Side-chain replacements in a nanobody against a bacterial nitroreductase domain-containing protein

The target is a bacterial nitroreductase domain-containing protein: MDIDDIIKSRRSIRAFLEKDVSPVIVKECLDAAIWAPSATNQQPWEFIIVGGNELKNISEIVTNNFPSRMQEGDSFPEIPEENQKRQEEIFTAVAEAAQKDGMDGAAVFQNSLCFFSAPAAVFFVSYSGCDTQCLLSIGAAVENFLLSAHSKGLGTCWLGIPLVCADDIANYLNLPKTKQLIAAVAVGYPDKSKEINNFKRPRTPAEELSKWIGFRKE

The starting nanobody, numbered sequentially rather than by an antibody scheme: QLQLQESGPGLVKPSETLSLTCTVSGGSVDNFYFLWGWIRQPPGKGLEWIGHILNPEITNYNPSLENRVTISVDTSKNQFSLKLSSVTAADTAVYYCAREGIKILKWPTFLVRGQGTLVTVSS

All structures and binding changes here are computed predictions, not measurements.

The binder mutant N60F/R99K is predicted to bind far worse than the starting design. It cannot be placed reliably on the target. In CDR3, R99 hydrogen-bonds to target Q87 and forms a salt bridge with target E88, a double role that lysine may fill poorly. In CDR2, N60 only grazes target P67 and M70, where a phenyl ring may not fit.

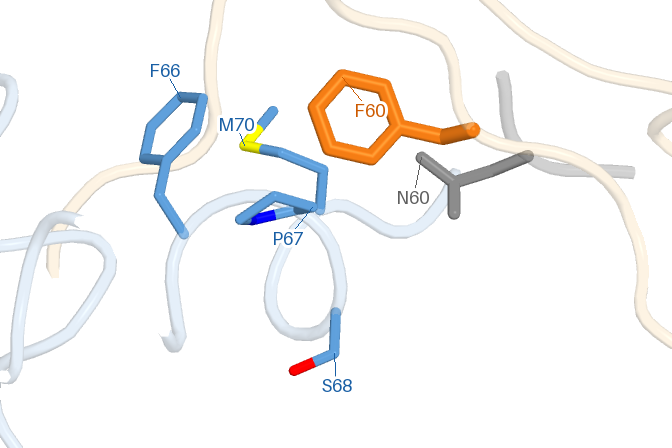
Binder N60F, old side chain gray and new orange, with target F66, P67, S68 and M70 in blue. Only one of the repeated predictions is pictured each time, with dashes for its possible hydrogen bonds; the discussion ignores those that don't recur across predictions.

Y33K/I102V is far inferior by the score, with no dependable binding mode. Y33 in CDR1 lies against target F91, F109 and I161, and I102 in CDR3 also meets I161. Putting a charge into this hydrophobic patch while shortening a neighbor plausibly disrupts it.

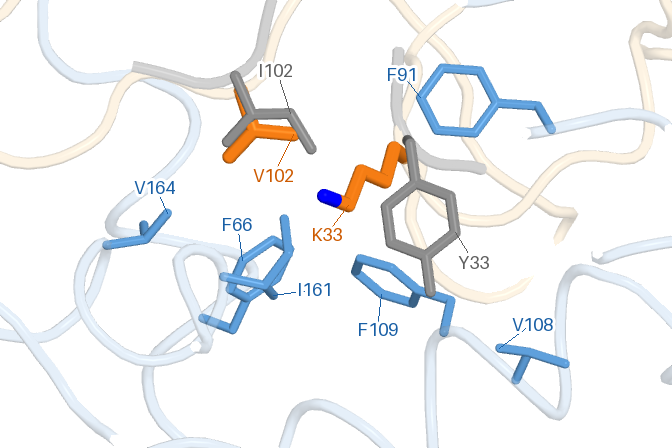
Binder Y33K/I102V with target F91, F109 and I161.

L54N/L105V is computed to be unfavorable, and its placement is uncertain. L54 in CDR2 contacts target F109, while L105 in CDR3 reaches target L163 and I182. One leucine turns polar and the other shrinks, so either replacement could cost nonpolar packing.

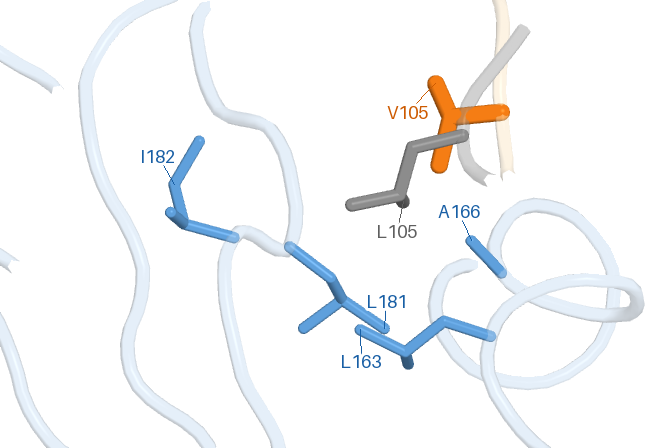
Binder L105V near target L163 and I182.

K103R/F110H is predicted to bind about as well as the starting design, which remains the incumbent. Both CDR3 replacements preserve their contacts: arginine keeps the salt bridge to target D74, and the histidine ring takes over against target P77 and I79.

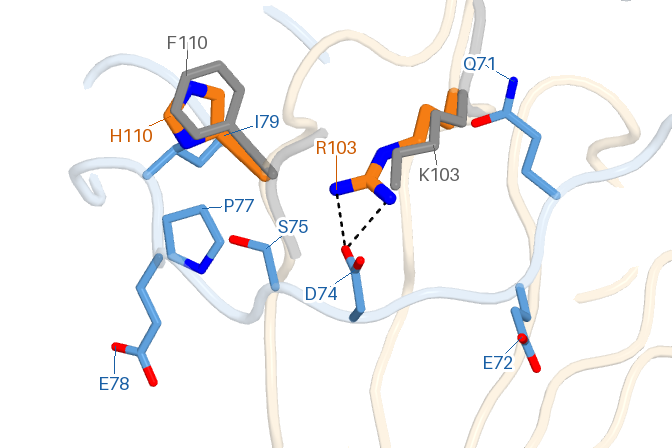
Binder K103R/F110H with target D74, P77 and I79.

By the score, R99Y/F110M is inferior. No trustworthy complex emerges, but tyrosine cannot supply the charge that pairs with target E88, and methionine removes the ring resting on target P77 and I79. Either loss might matter.

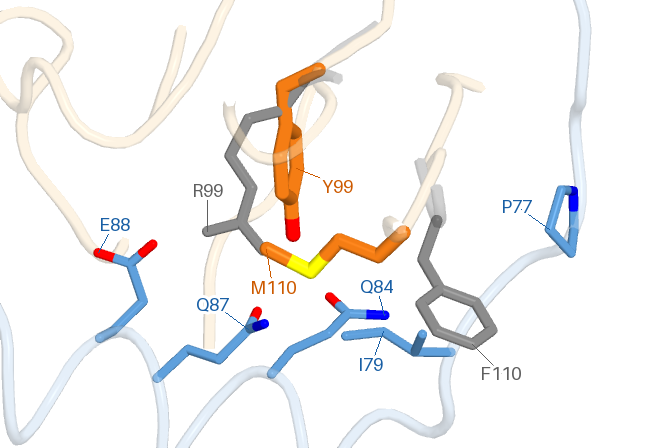
Binder R99Y/F110M laid onto the earlier design's pose, with target P77, I79, Q87 and E88.

N31L/L111V is predicted to bind better and becomes the incumbent. Position 31 in CDR1 still meets target F91, now with a nonpolar side chain. In CDR3, V111 retains the packing against target F76 and the backbone hydrogen bond to P77, and adds one to target I79. Beta-branched valine favors an extended backbone, which may help this pairing, though the two replacements' contributions cannot be separated.

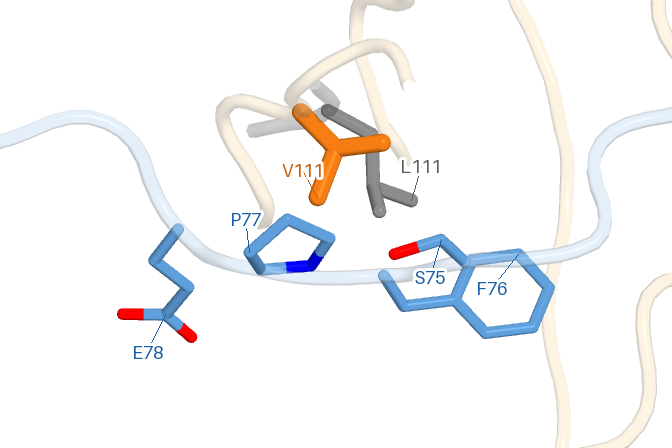
Binder L111V beside target F76, P77 and E78.

On that background, K103R/T109S is superior by the score, and both replacements carry forward. R103 keeps lysine's contacts with target Q71 and D74 and adds a hydrogen bond to the backbone of target E72, consistent with arginine's extra donors. S109 in CDR3, like threonine before it, only brushes this target loop. K103R was earlier part of a neutral pair, so its partner or the background probably matters.

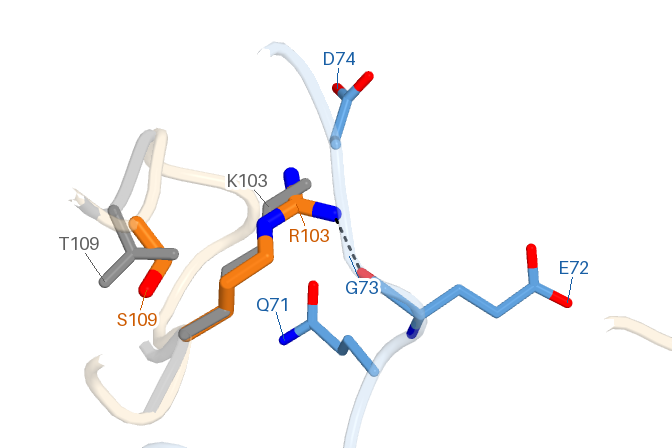
Binder K103R/T109S with target Q71, E72, G73 and D74.

L35N/N60D is computed to be strongly unfavorable against the new incumbent. In CDR1, asparagine largely gives up leucine's packing against target M70. The incumbent's N60 hydrogen-bonds to the backbone of target M70 and Q71, and D60 loses those bonds. Aspartate lacks the amide donor, and its charge may be unwelcome near target E72.

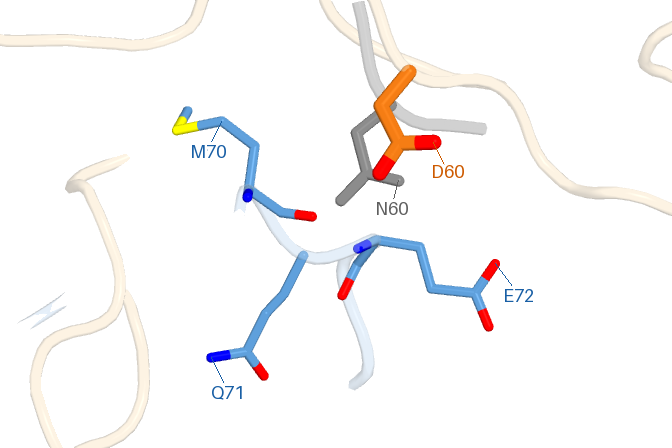
Binder N60D beside target M70, Q71 and E72.

F110H/V111L is predicted to bind worse. Both positions lose contact with target E78, and leucine forfeits the backbone bond to target I79. A new salt bridge from binder K106 to target D167 evidently does not compensate. Since histidine was tolerated in an earlier pair, suspicion leans toward V111L.

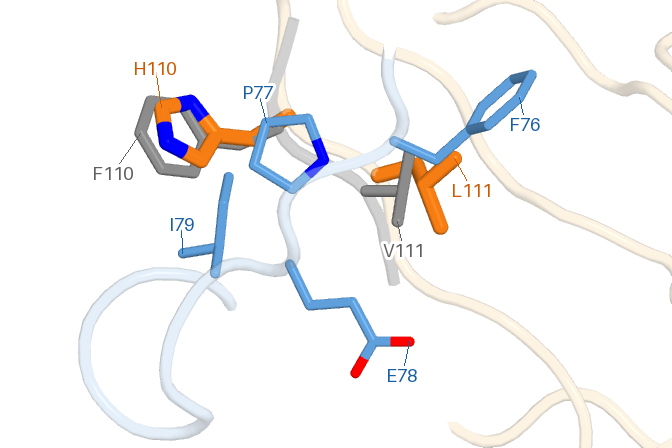
Binder F110H/V111L with target F76, P77, E78 and I79.

The related mutant F110T/V111L is far inferior by the score. Leucine again loses the bond to target I79, while threonine keeps I79 but lets go of target P77. Binder framework residues I39, L47 and W49 also lose their packing against target F76. The steeper drop than with histidine suggests that a ring at 110 helps seat this loop.

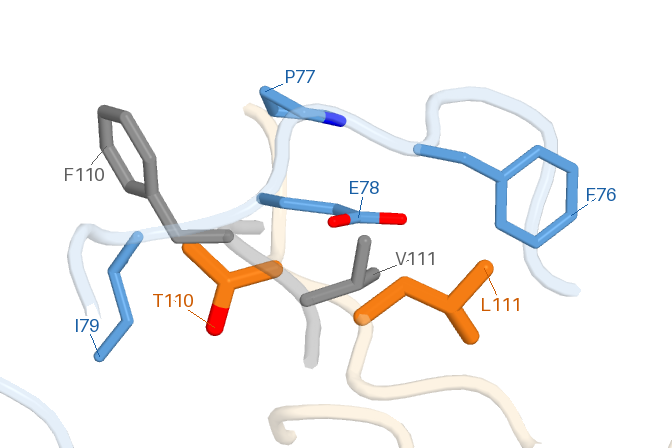
Binder F110T/V111L with target F76, P77, E78 and I79.

S109T/V111L, which undoes two accepted replacements, is computed to be highly unfavorable. L111 once more lacks the contact with target E78 and the bond to I79. Position 109 touches the target only lightly either way, so the contacts do not explain why this pair fares worse than F110H/V111L.

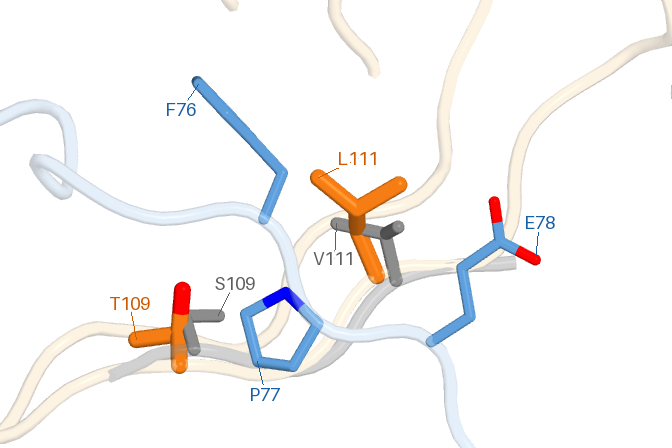
Binder S109T/V111L near target F76, P77 and E78.

I58N/F110H is predicted to bind much worse. I58 in CDR2 nestles against target F66, P67 and M70, a nonpolar surface that asparagine merely skims. H110 stays against target I79 and hydrogen-bonds to the backbone of P77. Given histidine's milder results elsewhere, lost packing at 58 seems the likelier cause.

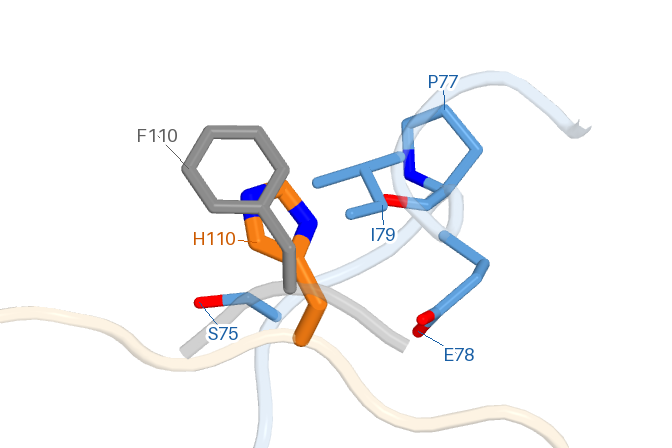
Binder F110H with target P77, E78 and I79.

By the score, G27R/L54V is greatly inferior, and its bound arrangement is unresolved. The incumbent's L54 spans target F66, M70 and F109, which valine may be too short to do. G27 in CDR1 lies near target E88, but any attraction gained from arginine could be outweighed by losing glycine's backbone freedom.

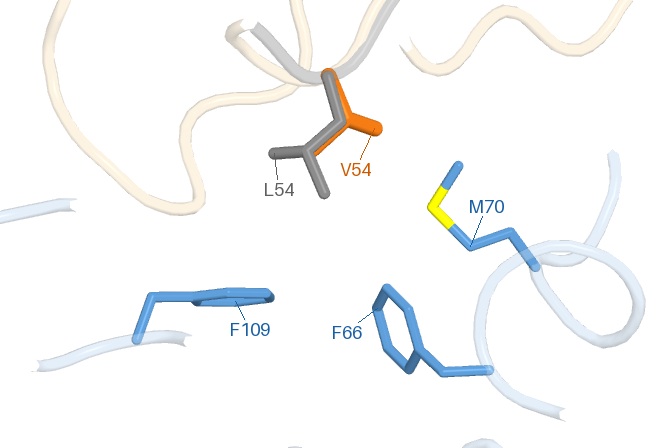
Binder L54V laid onto the earlier design's pose, with target F66, M70 and F109.

F32W/W107E is computed to be favorable and becomes the incumbent. In CDR1, the larger W32 covers target A106 and F109, where phenylalanine met G105 and A106. In CDR3, E107 gives up tryptophan's contact with target L135 and finds no steady partner. Binder L105 leaves target L163 and I182 and gains a backbone hydrogen bond to Q71, while binder L2 gains target E88. The benefit could come from the indole, a resettled CDR3, or both.

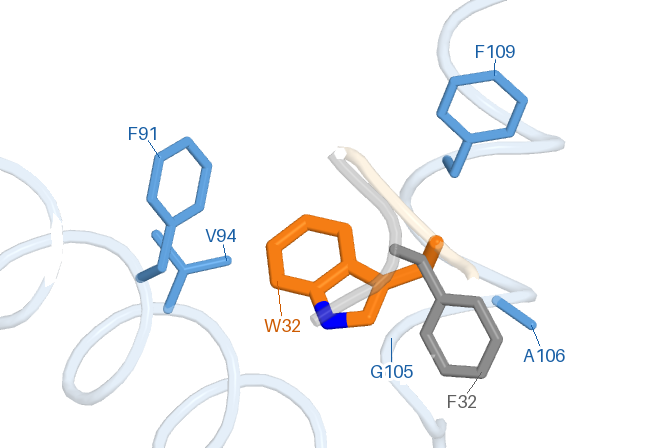
Binder F32W with target G105, A106 and F109.

Against this incumbent, F34L/V112N is predicted to bind far worse. The direct contacts explain little: L34 in CDR1 still meets target F91, and N112 in CDR3 keeps target Q84 while adding a hydrogen bond to the backbone of I79. The cost may be indirect, since binder L35 loses target M70 and binder E100 approaches the like-charged target E72.

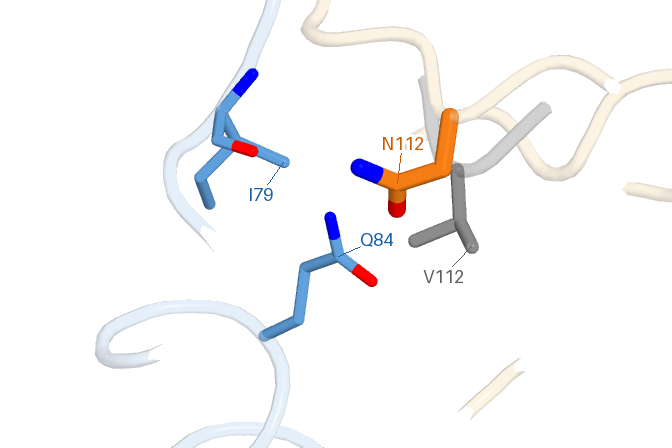
Binder V112N with target I79 and Q84.

The double reversion W32F/V111L is far inferior by the score. F32 retains target F109 and exchanges A106 for V94 and G105. L111 again loses target E78 and the backbone bond to I79. Every mutant restoring this leucine does worse, which argues for valine, although that replacement is never made alone.

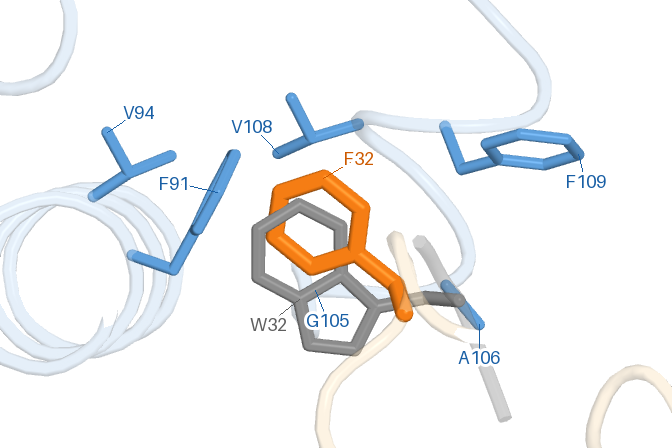
Binder W32F with target V94, G105, A106 and F109.

The best design carries N31L/F32W/K103R/W107E/T109S/L111V and is predicted to bind far better than the start, with a confidently modelled interface: QLQLQESGPGLVKPSETLSLTCTVSGGSVDLWYFLWGWIRQPPGKGLEWIGHILNPEITNYNPSLENRVTISVDTSKNQFSLKLSSVTAADTAVYYCAREGIRILKEPSFVVRGQGTLVTVSS

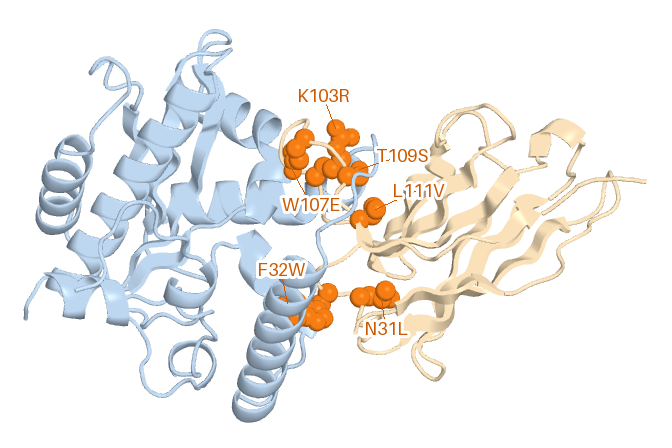
The final complex, target pale blue and binder pale orange, with side chains that differ from the start as orange spheres.

The predictions favor a binder that follows the target loop from M70 to I79 and hydrogen-bonds to its backbone. On the binder, that suggests valine at 111, a ring at 110, an amide at 60, and arginine at 103 facing target D74. Serine suits 109, which in the final model also bonds to the backbone of target D74, while binder framework residues I39, L47 and W49 surround target F76.

The target's nonpolar surfaces appear to want aromatic binder residues at 32 to 34 for target F91 and F109, and aliphatic ones at 35, 54 and 58 for target P67, M70 and F109. Binder I102 and I104 cover target I161 and L163, and binder R99 and R113 supply positive charge opposite target E88 and E78. A large hydrophobe at binder position 107 seems dispensable.

The predictions disfavor mutants that shrink the hydrophobic binder residues at 33 to 35, 54 and 58 or make them polar, replace R99 or N60, remove the ring at 110, or restore leucine at 111. Because the replacements all come in pairs, each single-position preference remains an inference.